A minibinder for the MGS-like domain of PurH

An arginine stood at one edge of the binding site, on a helix whose leucines and alanines formed a nonpolar surface together with neighbouring strands. The site belonged to the MGS-like domain of the bifunctional purine biosynthesis protein PurH from Corynebacterium efficiens. All structures and outcomes described here were computed, and none was checked by experiment.

Target sequence: MSEDRKAIKRALISVYDKTGLEDLAQALHRAGVEIVSTGSTAAKIADLGIPVTPVEELTGFPECLEGRVKTLHPKVHAGILADTRKDDHLRQLDELGVTPFQLVVVNLYPFAETVASGADFDDCVEQIDIGGPSMVRAAAKNHPSVAVVT

Starting binder, 76 residues: SLYEFVQKALAEIARAPSAEEKRKIMKKTLKYILENYDVDKEKYDEEYKYFEENKKKMSSLSLIAFAIDFKQELNQ

Predicted structure:
């Protein structure tokens, strides 16, 4: 019974390093898992002919501010943070029109390497990622319900 | 149960910080299953062999893909 709530049915994928992304997307597709993604990750998966649901379709909110705001949305985080062991959380998700994620795949821009390469201050600041780390922290907090890959 | 064991292993593999650590967990998982569960040993020995021959070419995401496919086969 609790195993059905942990079965991977919906995955959120946002990766900087796309090595192995084809293998992952194909395995998820073969397993009947809905893939939710955005930006260049979603584009790459779509180019492979694999169905992908854009985050913007989930949220109804467009990507804006040069991509600074795409996954920073309550519906994305509700989908990550819902404790699927609690029927009240599942009821609240239903009311929000949100389906929970069981797998969150995020790898991050190599900020430390960028700084070490001698990039100037303004370039380093622009490379600070907010959405990725926020999704990782949310998934880690909800580890009983969500597997996080970094 | 075998399903529960593999599901816990998938979570451990996902959380592992590098491909090398993911490979170690996957190897341990496959060996444990072959030694401790009543599975089709010929089939799973072939999967173990495939994993060992290809593991160095597998990125972190490819290792997760392998684990997902393996779990999917157990549901059949």
């Amino acid at each position: 019974m609790s195993e059905d709530r942990k079965a991977i049915k919906r995955a959120l994928i946002s990766v900087y390093d796309k090595t192995g992304l084809e293998d992952l997307a194909q395995a998820l597709h073969r397993a009947g898992v809905e893939i939710v993604s955005t930006g260049s990750t979603a584009a790459k998966i779509a180019d492979l002919g694999i169905p992908v649901t854009p985050v913007e379709e989930l949220t109804g909110f467009p990507e804006c501010l040069e991509g600074r705001v795409k996954t920073l949305h309550p519906k994305v985080h509700a989908g990550i943070l819902a404790d699927t062991r609690k029927d009240d959380h599942l009821r609240q998700l239903d009311e929000l029109g949100v389906t929970p994620f069981q797998l969150v795949v995020v790898n991050l821009y190599p900020f430390a390497e960028t700084v070490a390469s001698g990039a100037d201050f303004d370039d380093c600041v622009e490379q600070i990622d907010i959405g990725g780390p926020s999704m990782v922290r949310a998934a880690a907090k909800n580890h009983p319900s969500v597997a996080v890959v970094t | 149960s075998l399903y529960e064991f593999v599901q816990k292993a998938l979570a451990e593999i996902a959380r592992a910080p590098s491909a090398e650590e993911k490979r170690k967990i996957m190897k341990k998982t496959l060996k444990y299953i072959l030694e401790n569960y009543d599975v089709d040993k010929e089939k799973y020995d072939e999967e173990y062999k495939y994993f060992e021959e290809n593991k160095k070419k597998m990125s972190s995401l490819s290792l997760i893909a392998f684990a997902i496919d393996f779990k999917q086969e157990l549901n059949q």

The binder's fourth helix lay along the target from Thr19 to Ala31, reaching that arginine, Arg30, while its first helix met target Glu3, Lys6 and Val149. Each step made one or more swaps in the reference, the best binder up to that point.

Step 1 swapped Leu61 to Gly and Ala65 to Val. Leu61 had rested on target Gly20, Leu21 and Leu24, and Ala65 on target Asp23. The calculation strongly disfavored the pair and found no reliable binding position. Lost nonpolar contact at 61 or crowding at 65 could have been responsible.

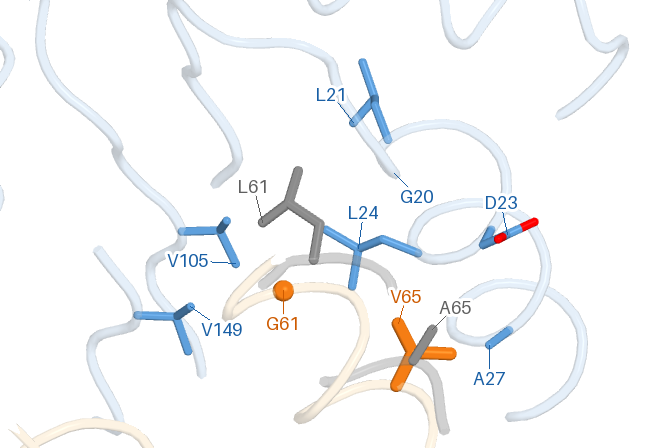
Leu61 to Gly and Ala65 to Val near target Gly20, Leu21, Asp23 and Leu24, with old side chains gray, new ones orange and target residues blue. Throughout, dashed lines are the polar contacts of just the one model drawn; the text follows the consensus of the predictions, so the two can differ.

Step 2 changed Leu61 to Tyr, Ile64 to Leu and Ile68 to Leu. Together the old residues had covered target Gly20, Leu21, Leu24, Ala27, Leu28 and Val149. The variant was predicted to bind far more weakly and could not be placed with confidence. The new residues were still largely hydrophobic, which suggested that shape mattered too.

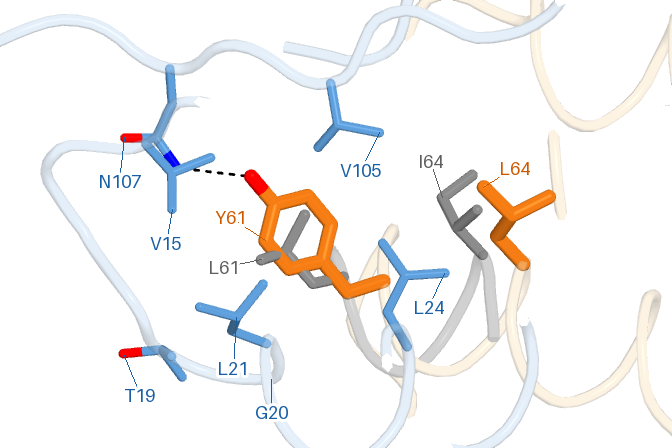
Leu61 to Tyr and Ile64 to Leu near target Gly20, Leu21 and Leu24.

Step 3 combined Arg15 to Val, Lys22 to Gln and Ile68 to Val. The first two had only grazed target Val148 and Val149, respectively, whereas Ile68 lay against target Ala27 and Leu28. This set was heavily disfavored, with no dependable model of the complex. Shortening residue 68 may have loosened the packing, although its effect was not isolated.

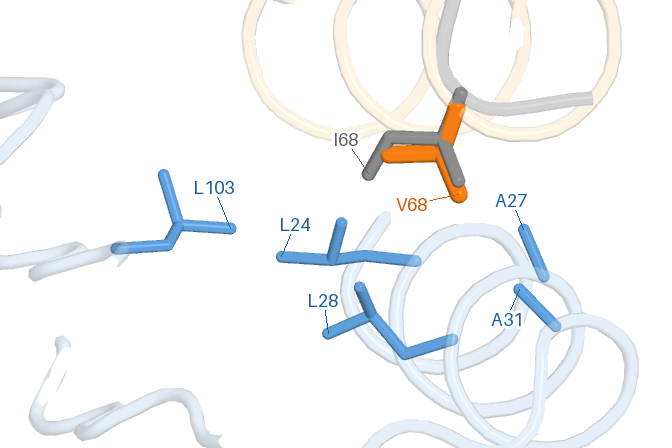
Ile68 to Val beside target Leu24, Ala27 and Leu28.

In step 4, Ser59 to Gln accompanied Ile68 to Ala. Ser59 had hydrogen-bonded to the backbone of target Thr19, and Ile68 had covered target Ala27 and Leu28. Predicted binding was again much weaker, and no clear arrangement emerged. Alanine probably left a gap at 68, though the glutamine may also have contributed.

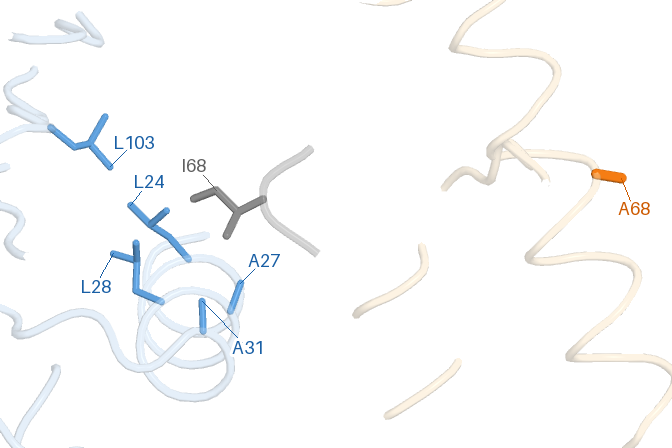
Ile68 to Ala near target Ala27 and Leu28, with the variant laid onto the earlier design's pose.

Step 5 swapped Gln7 to Asn and Gln72 to His. Gln7 had touched target Lys6 and bonded to its backbone, and Gln72 had rested on target Ala31. The calculation favored this variant, which became the reference. Asn7 formed a hydrogen bond to target Asp4, while His72 kept the Ala31 contact, lay against target Arg30 and bonded to its backbone. The ring plausibly secured that edge of the site, but either swap could have supplied the gain.

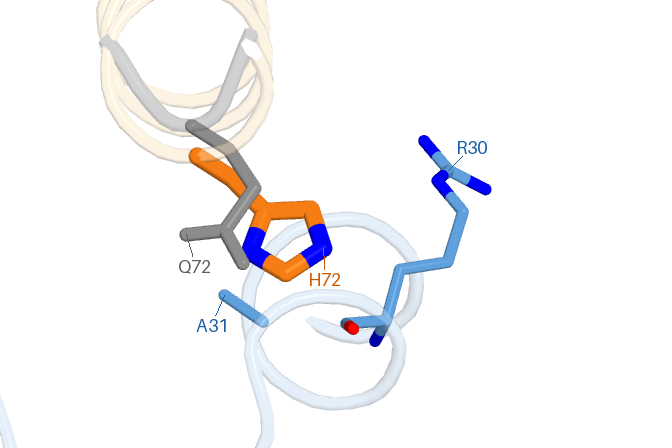
Gln72 to His beside target Arg30 and Ala31.

Step 6 changed Ala65 to Ile, where the alanine sat against target Asp23 and Leu24. The variant was predicted to bind much more weakly and had no trustworthy placement. A branched side chain probably did not fit where the two helices approached so closely.

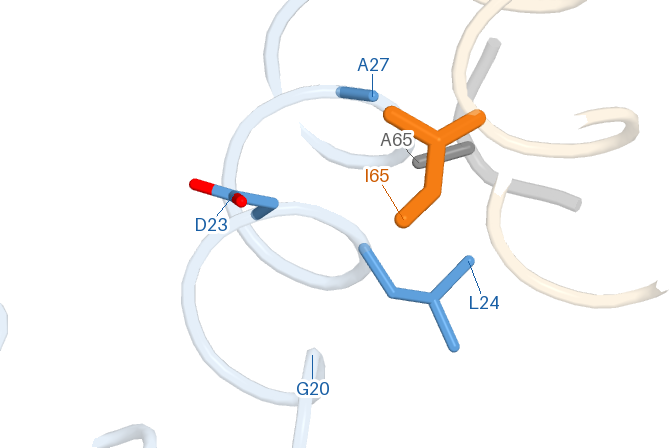
Ala65 to Ile beside target Asp23, Leu24 and Ala27.

Step 7 swapped Ala11 to Phe, at a position without lasting target contact. Tighter binding was predicted, and the swap was carried forward. The ring settled against target Ile8, Val146 and Ala147, apparently burying nonpolar surface that alanine could not reach. Elsewhere, binder Tyr3 and Glu4 came against target Glu3, and binder Ser59 lost its bond to target Thr19.

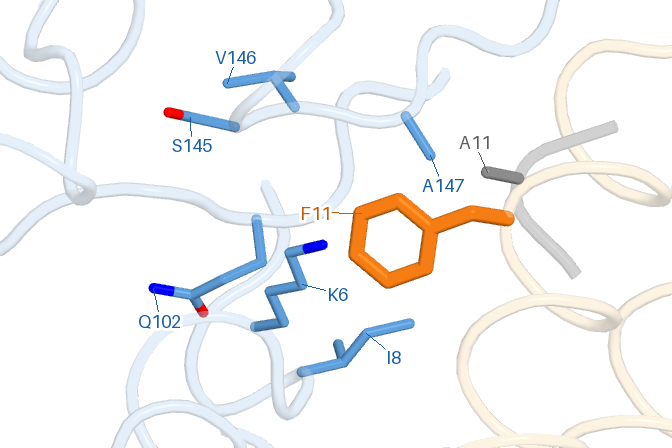
Ala11 to Phe among target Lys6, Ile8, Val146 and Ala147.

Step 8 paired Glu4 to Lys with Asp69 to Val. Glu4 had lain against the like-charged target Glu3, while Asp69 had touched target Ala27 and formed a salt bridge with target Arg30. The calculation disfavored the pair. Lys4 still touched Glu3, Val69 met Ala27 and Arg30, and binder Glu73 took over the salt bridge. The loss of the original bridge may have outweighed any relief of repulsion at position 4.

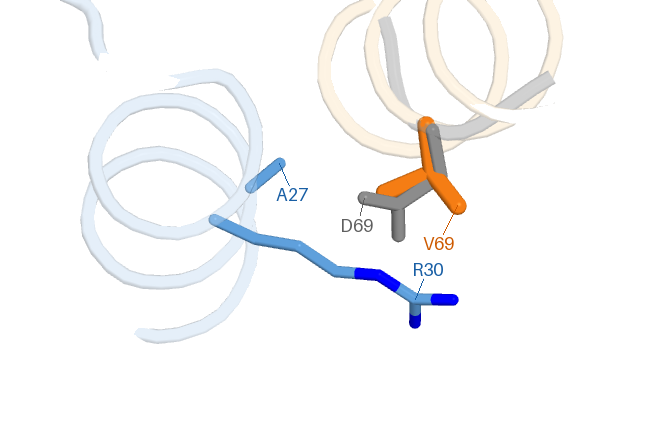
Asp69 to Val beside target Ala27 and Arg30.

Step 9 swapped Ala65 to Pro, replacing the methyl group that faced target Asp23 and Leu24. Far weaker binding was predicted, with no convincing complex. Proline lacks the backbone NH needed within a helix and probably distorted this one.

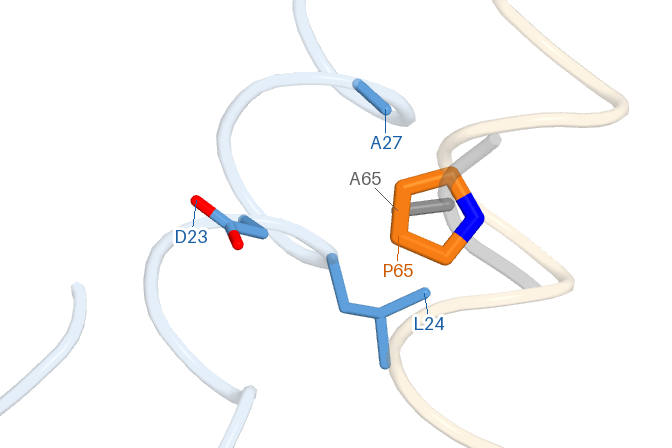
Ala65 to Pro near target Asp23, Leu24 and Ala27.

Step 10 changed Glu4 to Ser, Asn7 to His and Ala14 to Glu. Glu4 had adjoined target Glu3, Asn7 by now bonded to the backbone of target Lys6, and Ala14 had brushed target Leu103 and Ala147 to Val149. The combination was strongly disfavored. Ser4 lost contact, His7 lost the bond, and Glu14 pressed on Leu103 and Ala147, while binder Leu10 and Phe11 lost contact with target Ile8 and Val146, respectively. A carboxylate against nonpolar strands was one likely cost.

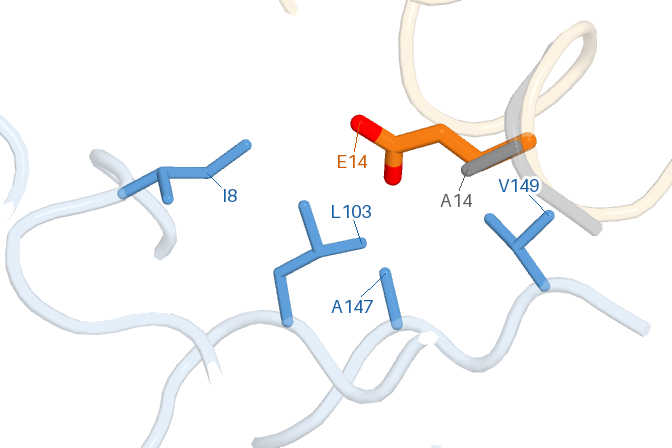
Ala14 to Glu near target Ile8, Leu103, Ala147 and Val149.

Step 11 combined Tyr3 to Ser, Asn7 to Leu and Ala14 to Ser. Tyr3 had touched target Glu3, Asn7 had bonded to target Lys6, and Ala14 had skimmed the target's strands. The variant was predicted to bind more weakly. Ser14 bonded to the backbone of target Val148 and Leu7 lay on target Lys6 and Ile8, but Ser3 made no stable contact. The gains apparently did not repay what was lost at positions 3 and 7.

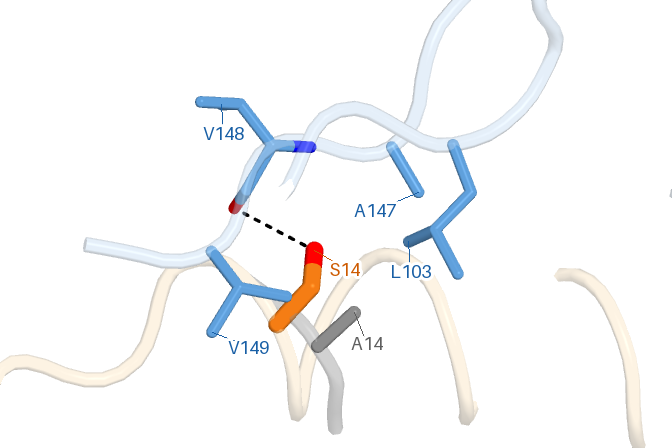
Ala14 to Ser beside target Ala147, Val148 and Val149.

Step 12 swapped Asn7 to Arg, Arg15 to His and His72 to Gln. All three had bonded to the target backbone: Asn7 at Lys6, Arg15 by this stage at His143 and Val146, and His72 at Arg30. The calculation disfavored the result by a wide margin. Those bonds disappeared, although His15 found one to target Val148, and Arg7 brought positive charge close to target Lys6. Both lost bonds and repulsion probably contributed.

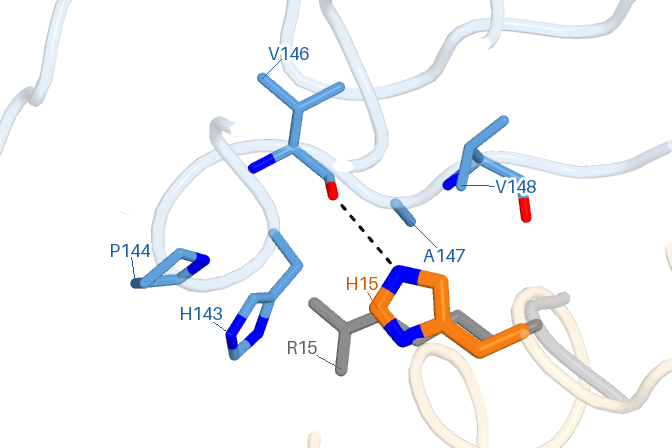
Arg15 to His near target His143, Val146 and Val148.

Step 13 changed Tyr3 to Phe, Glu47 to Tyr and Lys71 to Gln. Tyr3 had leaned on target Glu3, Glu47 had no persistent partner on the target, and Lys71 had just reached target Ala7 and Ile8. This variant was predicted to bind more tightly and became the reference. Phe3 lay on target Ala7, while Tyr47 and Gln71 made no lasting contact. The nonpolar pairing at 3 offered one explanation, but the three swaps were not separated.

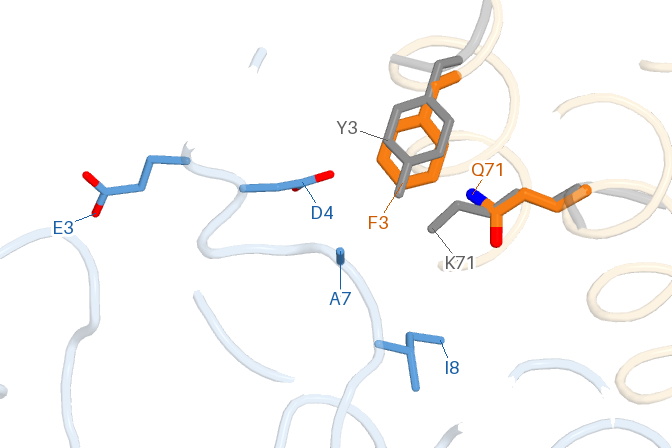
Tyr3 to Phe and Lys71 to Gln near target Glu3, Ala7 and Ile8.

Step 14 brought together Asn7 to Trp, Arg15 to Tyr and Ala65 to Lys. The first two had bonded to the target backbone at Lys6, His143 and Val146, and Ala65 had faced target Asp23 and Leu24. The set was strongly disfavored and gave no reliable complex. Crowding at 65 would agree with step 6, though the new rings may also have fitted poorly.

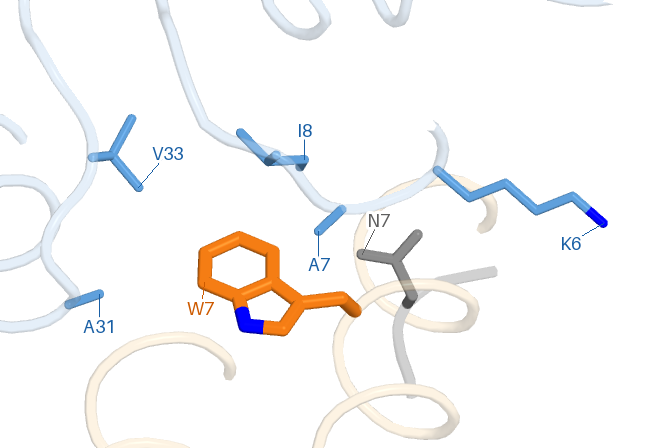
Asn7 to Trp near target Lys6, Ala7 and Ile8.

Step 15 swapped Ile64 to Leu, where isoleucine had contacted target Leu24 and Val149. Predicted binding was essentially unchanged, and the reference kept Ile64. Leucine retained Leu24 and met target Leu103 in place of Val149, apparently an even trade. This suggested that the loss in step 2 involved the swaps at 61 or 68.

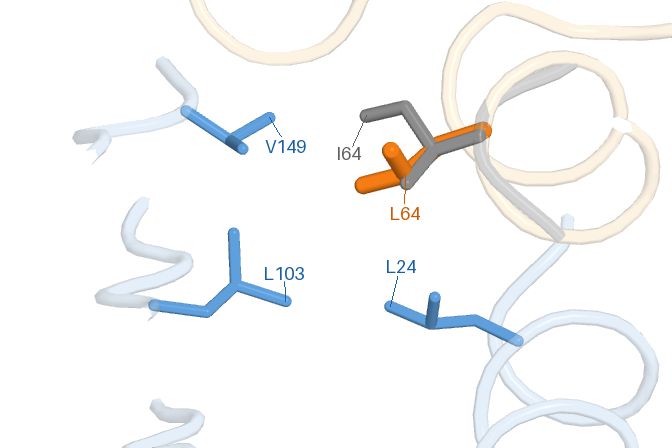
Ile64 to Leu among target Leu24, Leu103 and Val149.

Step 16 paired Ala65 to Gly with Leu74 to Ala. Ala65 had rested on target Asp23 and Leu24, and Leu74 had no regular target contact. Weaker binding was predicted. Gly65 scarcely reached the target helix, although binder Ser59 regained its bond to target Thr19. Glycine may have cost both packing and helix stability, and trimming Leu74 could have affected the binder's fold.

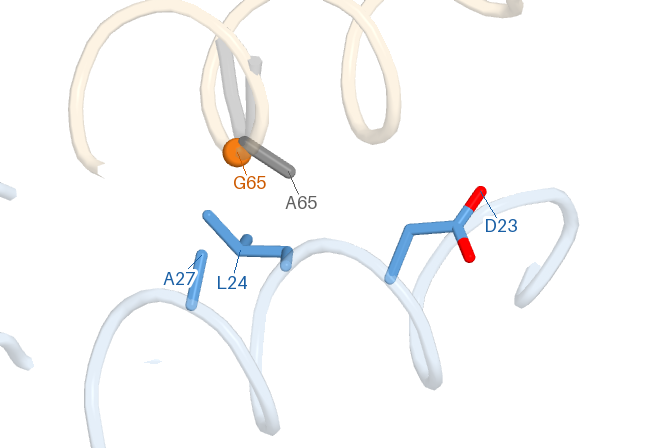
Ala65 to Gly beside target Asp23, Leu24 and Ala27.

Step 17 changed Asn36 to Phe in the binder's second helix, where the asparagine had made no sustained target contact. The calculation heavily disfavored the swap and could not position the binder reliably. The contacts did not explain this result.

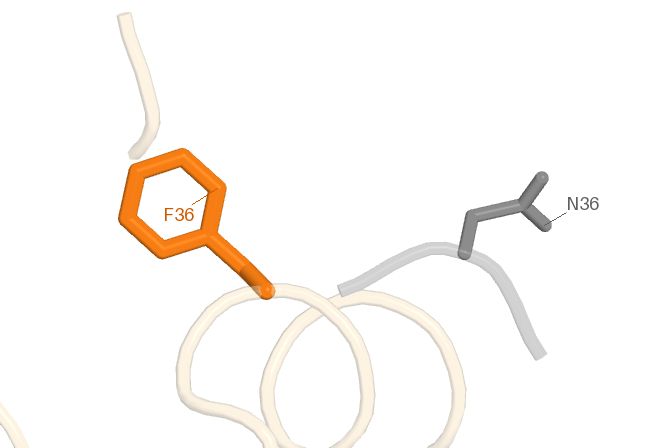
Asn36 to Phe, with the variant laid onto the earlier design's pose and no target residue close enough to draw.

Step 18 combined Leu2 to Ile with Asn36 to Phe, neither position having steadily engaged the target. The variant was predicted to bind far more weakly. The binder shifted, with Phe36 grazing target Met1 and Ile2 still unengaged. Binder Phe3 moved from target Ala7 to Ile8, binder Leu10 left Ile8, and binder Asn7 bonded to target Val148 and Thr150 instead of Lys6. Given step 17, Phe36 was the likelier cause.

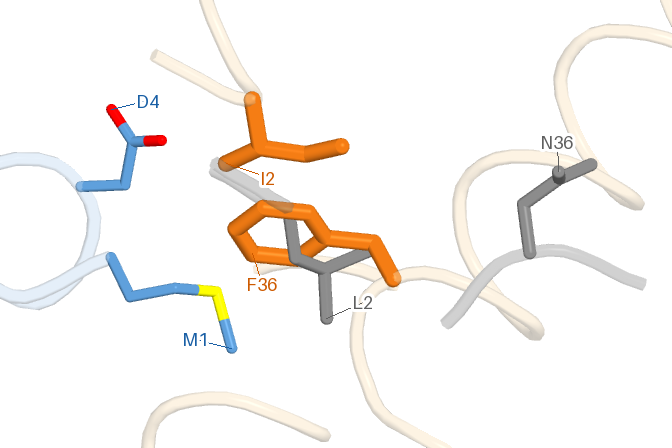
Asn36 to Phe and Leu2 to Ile near target Met1 and Asp4, with the old binder laid onto the new pose.

The best design overall came from step 13 and carried Tyr3 to Phe, Gln7 to Asn, Ala11 to Phe, Glu47 to Tyr, Lys71 to Gln and Gln72 to His. The calculation strongly favored it over the starting binder and modelled its interface with confidence.

Final binder: SLFEFVNKALFEIARAPSAEEKRKIMKKTLKYILENYDVDKEKYDEYYKYFEENKKKMSSLSLIAFAIDFQHELNQ

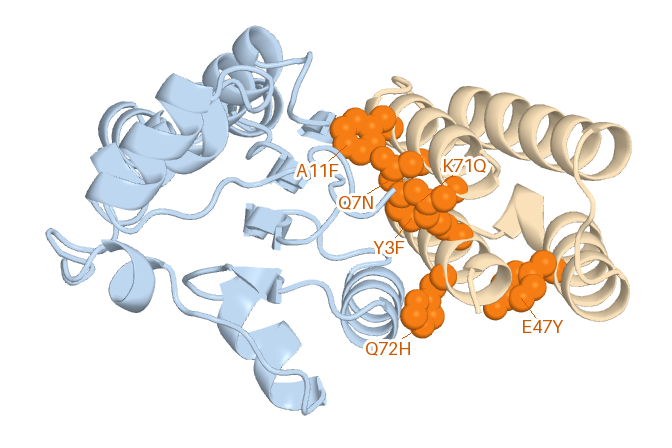
The whole final complex, with the target pale blue, the binder pale orange and side chains that differ from the start as orange spheres.

The predictions favored a binder whose fourth helix laid large aliphatic side chains, Leu61, Ile64 and Ile68, over the surface around target Leu24 and Leu28, with leucine equally acceptable at 64. Alanine suited position 65 best among the residues tried. Polar contacts bordered this core, with binder Ser62 bonding to target Asp23, and binder Asp69 and His72 holding target Arg30 by its charge and its backbone.

On the binder's first helix, the predictions favored phenylalanine at 11 against target Ile8, Val146 and Ala147, the only gain traced to a single swap. Binder Phe3 and Leu10 extended the nonpolar contact, and Asn7 and Arg15 supplied hydrogen bonds to the target backbone. Isoleucine or proline at 65 and phenylalanine at 36 were each disfavored alone. Combined swaps argued, less directly, against shrinking 61 or 68, removing the acid at 69, placing an acid at 14, or giving up the backbone bonds made by 7, 15 and 72.